Mutations in a minibinder directed at bacterial chorismate mutase

Target, chorismate mutase: MKNAAACENMEEIREEIDQLDKQVISLIGQRFKYVQAAAKFKKDETSVKAPERFKSMLEKRREWAINEGLSPDAVEKMFRDLVNYFISEELKAWKKEGSA

Starting binder, 85 residues: SARNATILSYFDFMAENDDDKFIEFLEDLGDYYEKNRARILSLAKELKRAKEKMSPEEMKKYKKSFSKFFRKVLEEVIKEDEAAQ

Here is the predicted structure of the unmutated complex.
């Protein structure tokens, strides 16, 4: 990976961004695998604690956003949307397993 | 089951999300719990109609009451689902 300041033209910039985006997508995919794996342990949690756990998770992402020089509001929204997407995909997958 | 427990956890999260995402999730639940599809989708439709007619402040109050009621319905649906397994 070439540092942004070391890039000499737009082609090099585009190439580095493509590589970063590919890595981001890979990490999102890995995150989903852990979300799917977590489902079997949810029996041990009360539903009362679930909103607190999501809130704590999003607050931590806000803190990490600040450390990276990003808007905590923007990053929180990105992660909320990501979680919403994962929930939808999990329900679809579970329905397919029951229909097959 | 673990999936049903997970769905309850997801419901509590989605209830605190924006109304459109919450309504979509309720519709997904109706598709998932096929034996109770009509009951679940009817309730989701009631929430959707309320959203179209109410101010944001009225909707916030209504959604809180609606979510408490729907959670009880979802617990009944889950109990029925687990008895059939």
């Amino acid at each position: 990976m070439k540092n942004a300041a070391a890039c000499e033209n737009m082609e090099e910039i585009r190439e580095e961004i493509d590589q970063l985006d590919k890595q981001v997508i890979s990490l999102i995919g890995q995150r989903f695998k852990y979300v799917q794996a977590a489902a079997k342990f949810k029996k041990d949690e009360t539903s009362v604690k679930a909103p607190e756990r999501f809130k704590s998770m999003l607050e931590k992402r806000r803190e990490w956003a600040i450390n990276e020089g990003l808007s905590p509001d923007a990053v929180e929204k990105m992660f909320r949307d990501l979680v919403n997407y994962f929930i939808s995909e999990e329900l679809k997958a579970w329905k397919k397993e029951g229909s097959a | 089951s673990a999936r049903n427990a997970t769905i309850l956890s997801y419901f509590d999260f989605m209830a605190e999300n924006d109304d459109d995402k919450f309504i979509e999730f309720l519709e997904d639940l109706g598709d998932y719990y096929e034996k109770n599809r009509a009951r679940i989708l009817s309730l989701a439709k009631e929430l959707k109609r309320a959203k179209e007619k109410m101010s944001p402040e009225e909707m916030k109050k209504y959604k809180k009451s609606f979510s408490k009621f729907f959670r009880k319905v979802l617990e009944e649906v889950i109990k029925e689902d687990e008895a059939a397994q």

The site lay on the target's helices, where hydrophobic Phe54, Val83, Ile87, Leu91 and Trp94 were bordered by polar Lys42, Arg80, Asn84, Glu90, Lys95 and Glu97. The binder met it mainly through its first two helices. All structures and effects described here came from a predictive model rather than measurement, and may not reflect real binding. Each step mutated the working design, the best binder up to that point.

Step 1. In the Glu16Gly and Asp31Ser variant, the predicted interaction with the target was preserved. Position 16, in helix 1, still only grazed target Arg80, while Ser31, in helix 2, settled closer to target Lys95. Neither acid seemed essential, and the starting design was retained.

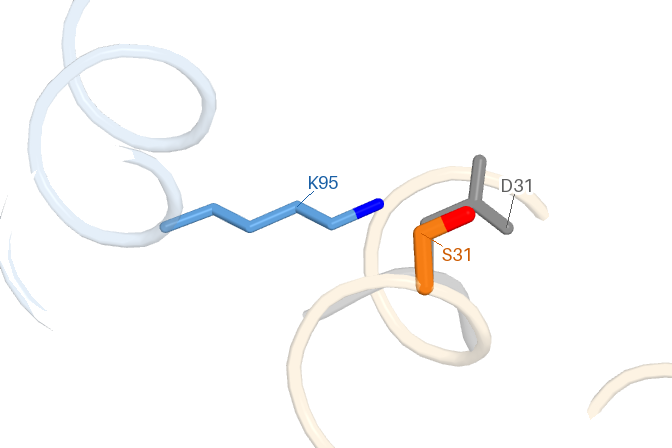
Asp31Ser beside target Lys95, with the old side chain in gray, the new in orange and target residues in blue. In every panel, a dashed line is a polar contact in that particular model; a bond that most other predictions lack is treated as absent in the text.

Step 2. Against the working design, Ala5Ile with Tyr32Phe likely tied on predicted binding and was not adopted. Ile5, in helix 1, reached further onto target Lys42 and Lys43. Phe32, in helix 2, lost target Leu91 but stayed against Trp94 and Lys95, suggesting that the tyrosine hydroxyl was dispensable.

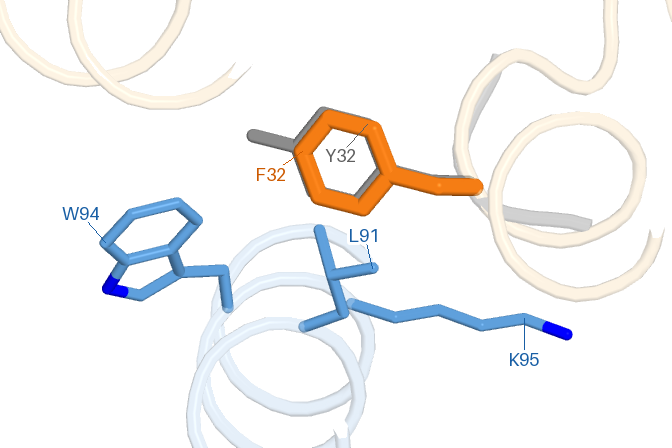
Tyr32Phe with target Leu91, Trp94 and Lys95.

Step 3. Under Arg3Ser and Ile7Val, modelled binding was worse. Both helix 1 side chains became shorter. Ser3 still met target Trp94 but lacked arginine's salt bridge to Glu97, while Val7 left target Leu91 and scarcely reached Trp94. Either loss could have been responsible, and the pair was discarded.

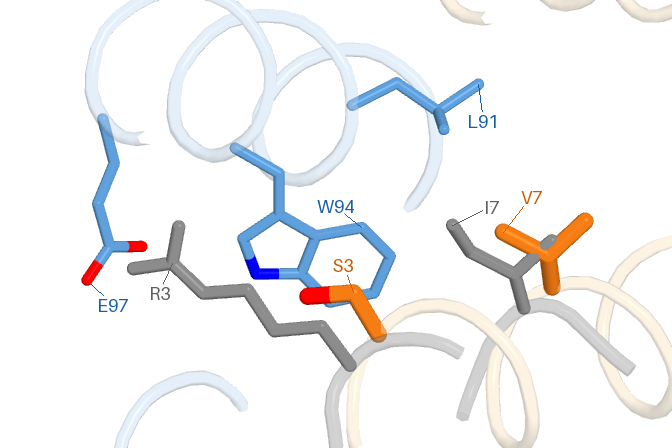
Arg3Ser and Ile7Val with target Leu91, Trp94 and Glu97.

Step 4. The Ser9Tyr and Tyr10Arg variant was compared with the working design, and its predicted binding was judged worse. In helix 1, Tyr10 had rested on target Phe54 and Ile87 and hydrogen-bonded to Glu90. Arg10 formed a salt bridge with Glu90 but lost Phe54. Although Tyr9 leaned on target Lys42 and Ala50, the new contacts apparently did not compensate for the missing ring at position 10.

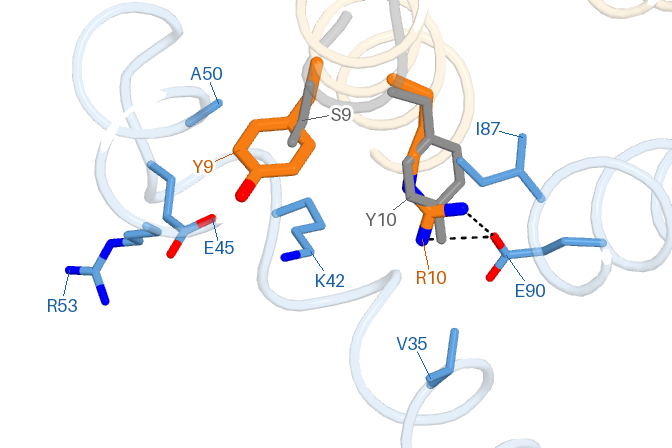
Ser9Tyr and Tyr10Arg with target Lys42, Ala50, Ile87 and Glu90.

Step 5. When Arg3Met and Asp12Lys were introduced, computed binding was weakened. Met3 lay against target Trp94 but, being uncharged, could not pair with Glu97. Further along helix 1, Lys12 touched target Pro51 as aspartate had. The lost salt bridge was a plausible cause, though binder Thr6 also lost target Lys42.

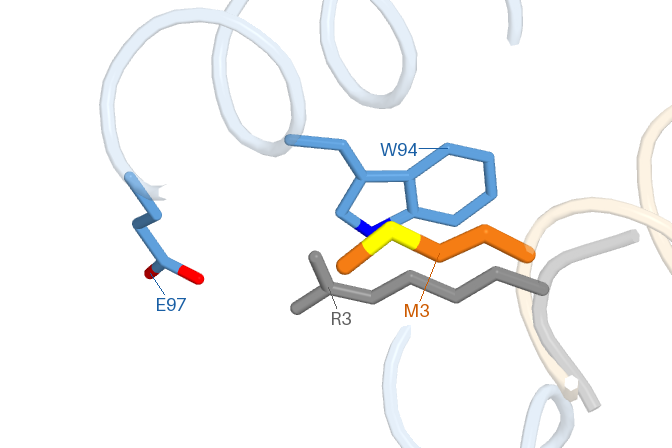
Arg3Met with target Trp94 and Glu97.

Step 6. In the Tyr10Lys and Asp28Glu variant, the modelled interaction was weakened. Lys10 kept target Ile87 but gave up both Phe54 and Glu90. The longer Glu28, in helix 2, gained a hydrogen bond to target Ser88. As in step 4, a flexible cation seemed a poor substitute for a ring on this largely hydrophobic patch.

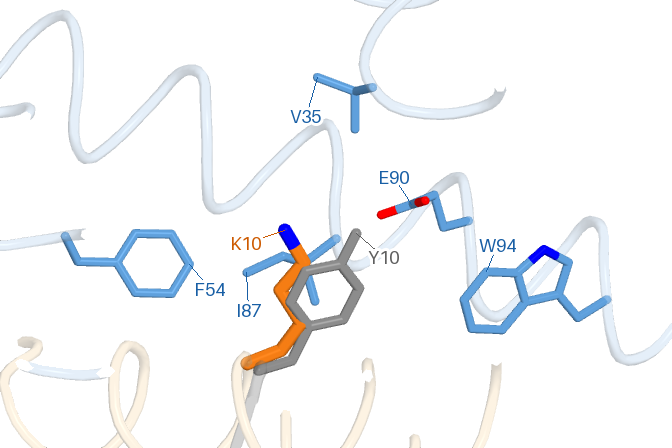
Tyr10Lys with target Phe54, Ile87 and Glu90.

Step 7. Asp31Glu with Glu34Gln was predicted to tie with the working design, which was kept. Glu31 reached target Lys95 to form a salt bridge, while Gln34, in the following loop, lost its faint contacts with Lys95 and Ser99. The changes may have cancelled, or charge pairing at this edge may have counted for little.

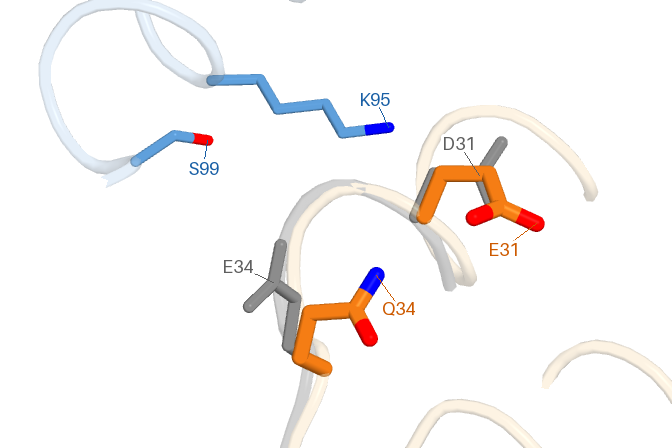
Asp31Glu and Glu34Gln with target Lys95 and Ser99.

Step 8. Under Arg3Leu and Asp12Tyr, binding was expected to be worse. Leu3 remained on target Trp94 without the bridge to Glu97, and Tyr12 remained on target Pro51. Binder Ile7 and Tyr32 also lost target Leu91 and Lys95, respectively. Hydrophobic contact alone again appeared insufficient at position 3.

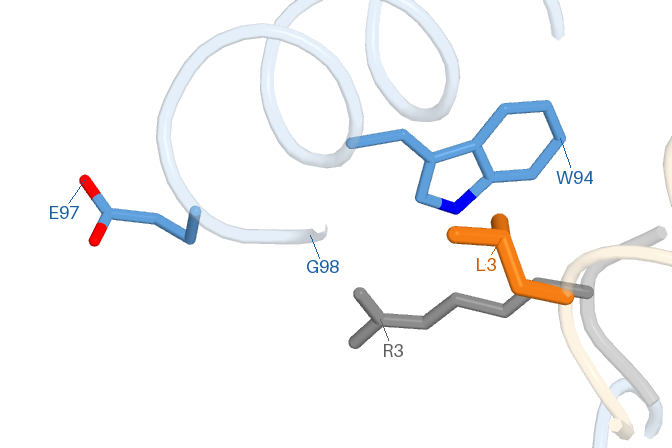
Arg3Leu with target Trp94 and Glu97.

Step 9. The Tyr32Lys and Ser42Lys variant was assessed, and its modelled binding was judged worse. Lys32 held only Trp94 of the target, releasing Leu91 and Lys95, while binder Thr6 and Ile7 lost Trp94 and Leu91, respectively. Binder position 42, in helix 3, made no lasting contact before or after, so removal of the ring was the likelier cause.

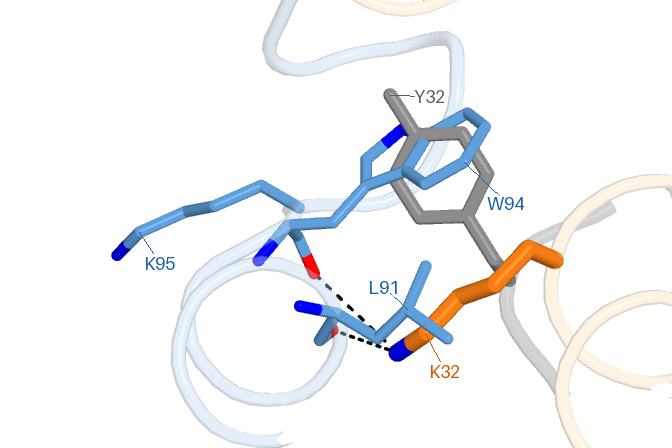
Tyr32Lys with target Leu91, Trp94 and Lys95.

Step 10. When Glu16Gly and Lys21Arg were introduced, predicted binding was left essentially unchanged. Gly16 still skimmed target Arg80, and Arg21, in helix 2, touched target Asn84 as lightly as lysine had. Neither added a firm interaction, and neither was kept.

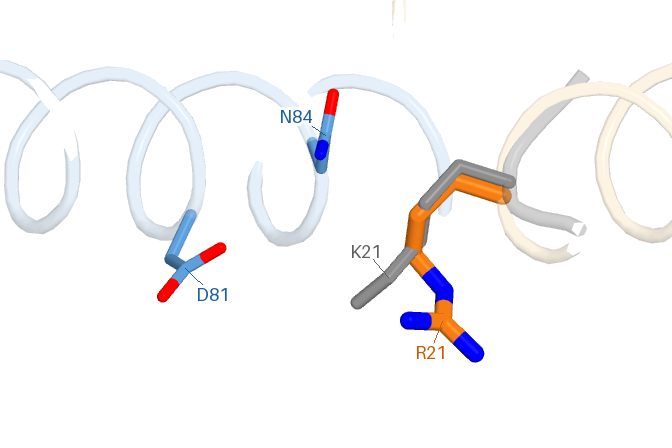
Lys21Arg with target Asp81 and Asn84.

Step 11. In the Asp12Val and Arg71Ser variant, the computed interaction was preserved. Val12 maintained the contact with target Pro51, which apparently needed no charge, and position 71, in helix 4, stayed clear of the target. Binder Ser9 gained a hydrogen bond to target Glu45, but the working design stood.

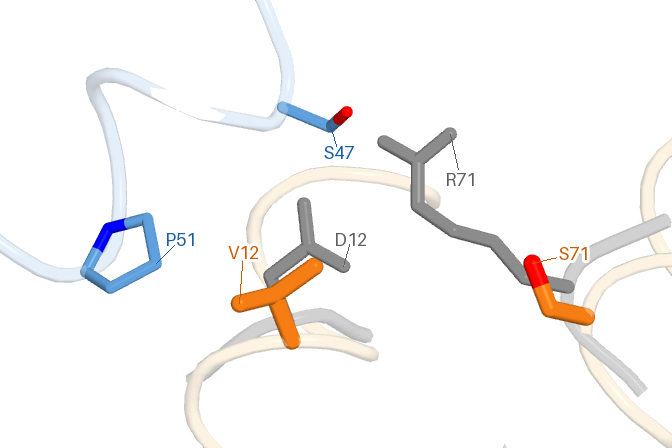
Asp12Val and Arg71Ser with target Ser47 and Pro51.

Step 12. Against the working design, Ser9Thr with Tyr32Asp lost heavily on predicted binding. Thr9 sat more closely on target Ala50 and Phe54, but Asp32 abandoned target Leu91 and Trp94 and only brushed Lys95. The bridge from binder Arg3 to target Glu97 and the contact of binder Ile7 with target Leu91 also disappeared. Taken with steps 2 and 9, this suggested that an aromatic ring at position 32 steadied this end of the interface.

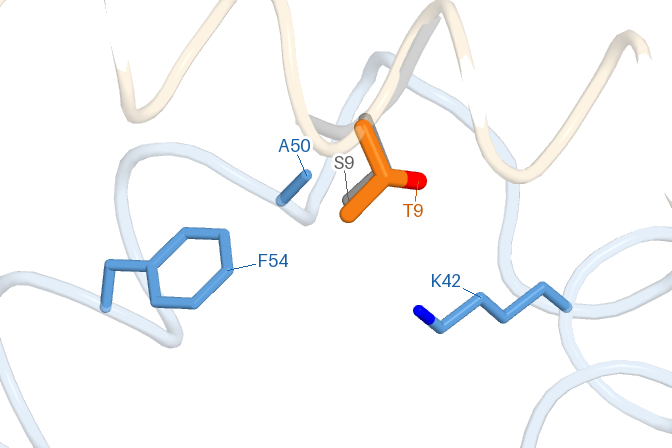
Ser9Thr with target Lys42, Ala50 and Phe54.

Step 13. Under Asp12Glu and Asp31Asn, modelled binding was essentially unaffected, and the pair was set aside. Glu12 reached target Ser47 as well as Pro51. Asn31 formed a backbone hydrogen bond with target Lys95, which also paired with binder Glu34. Extra contacts at these margins again brought no evident benefit.

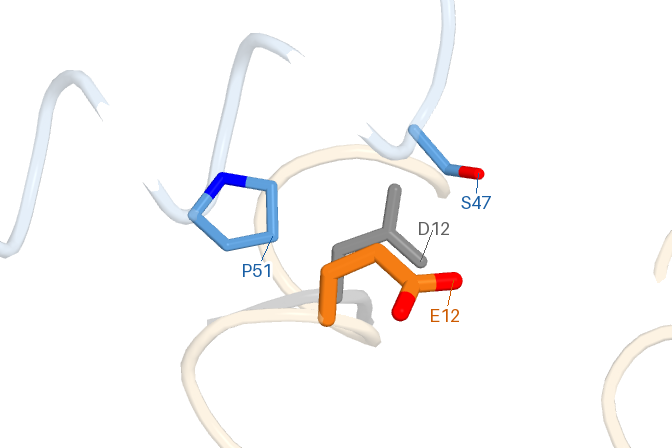
Asp12Glu with target Ser47 and Pro51.

Step 14. The Glu16Ser and Arg71Lys variant was compared with the working design, and its predicted binding was judged better. Ser16 hydrogen-bonded to target Arg80, which glutamate had only grazed, while Lys71 made faint contact with target Ser47. Since glycine at position 16 had brought no gain, the short, well-placed hydroxyl probably mattered more than removal of the acid, although neither mutation was tested alone. Both were carried forward.

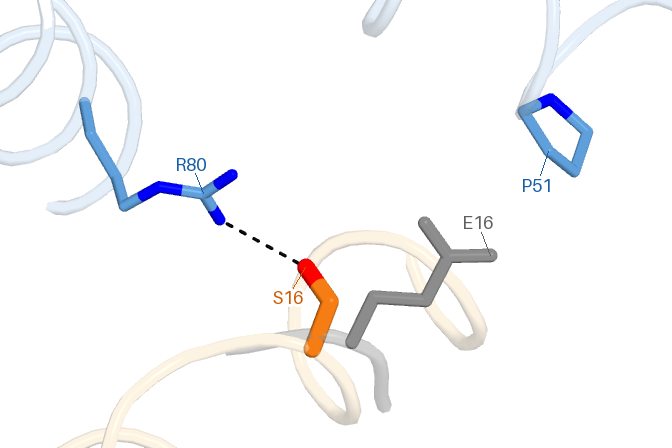
Glu16Ser with target Pro51 and Arg80.

Step 15. When Thr6Trp and Gln85Met were introduced into the new working design, computed binding was weakened. In helix 1, Thr6 had hydrogen-bonded to the backbone of target Ala39 and rested on Lys42 and Trp94. Trp6 lost that bond and spread onto target Ile87 and Glu90, while binder Tyr10 lost its hold on Glu90. With terminal residue 85 away from the target, crowding of Tyr10 was the likely explanation, and the variant was dropped.

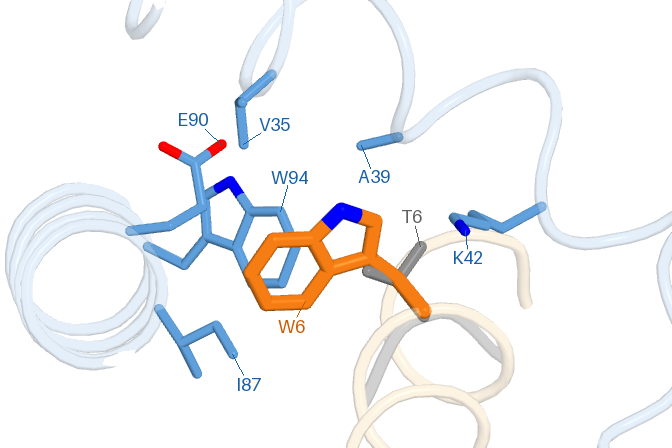
Thr6Trp with target Ala39, Lys42, Ile87, Glu90 and Trp94.

Step 16. In the Arg3Tyr and Asp81Phe variant, the predicted interaction was greatly weakened. The model could not place the binder reliably, so no new contacts could explain the result. Tyrosine could not have reproduced the salt bridge to target Glu97, but an effect of Phe81 on the binder's helix 4, away from the interface, could not be excluded.

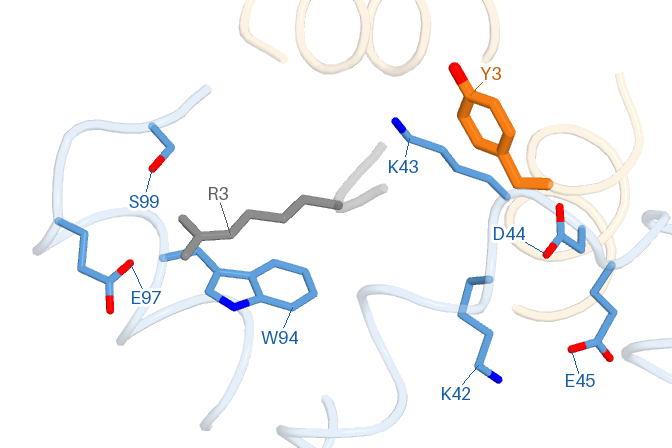
Arg3Tyr, laid onto the earlier design's pose, with target Lys42, Trp94 and Glu97.

Step 17. Against the working design, Phe25His with Lys71Asn likely won on predicted binding. In helix 2, Phe25 had rested on target Ile87; His25 kept that contact and added packing and a hydrogen bond with Asn84. Binder Phe13 and Lys21 also closed onto target Asn84, while binder Met14 withdrew from it and from Ile87. Asn71 made no lasting contact. A polar ring plausibly suited this boundary between hydrophobic and polar surface, though its effect was not isolated. Both mutations were kept.

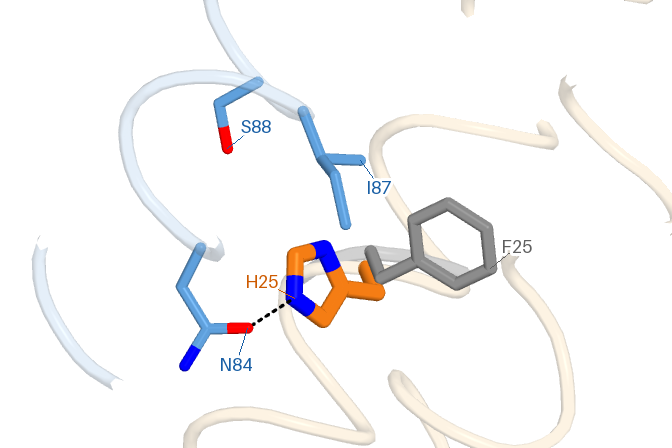
Phe25His with target Asn84, Ile87 and Ser88.

The best design overall differed from the start by Glu16Ser, Phe25His and Arg71Asn, the last reached by way of lysine. Its interface was modelled with confidence, and its predicted binding was far better than that of the starting design.

Final binder: SARNATILSYFDFMASNDDDKFIEHLEDLGDYYEKNRARILSLAKELKRAKEKMSPEEMKKYKKSFSKFFNKVLEEVIKEDEAAQ

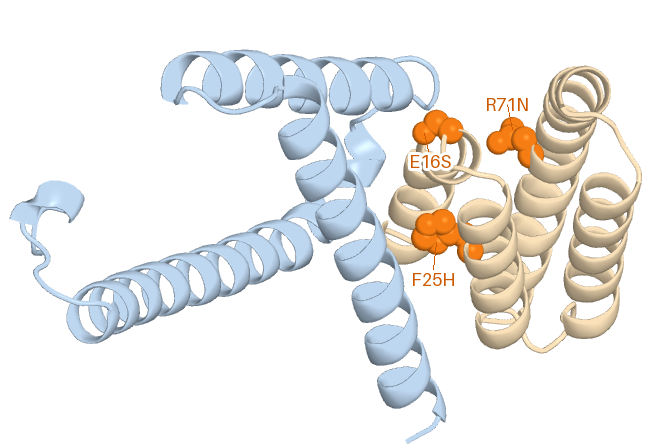
The final complex, with the target in pale blue, the binder in pale orange and side chains differing from the start as orange spheres.

Although mutations were only tested in pairs, the predictions favored a consistent arrangement. Binder Tyr10 covered target Phe54 and Ile87 while bonding to Glu90, with binder Phe13, never varied, alongside it. Around target Leu91 and Trp94, they favored isoleucine at binder position 7, an aromatic ring at 32, and arginine at 3 to pair with target Glu97. Target Arg80 and Asn84 were best served by neutral hydrogen-bonding side chains: binder Ser16, His25 and the unchanged Asn17. Binder positions 12 and 31 tolerated several substitutions without predicted gain. The predictions argued against replacing the rings at 10 or 32 with charged residues, removing Arg3, or putting a bulky side chain in place of Thr6.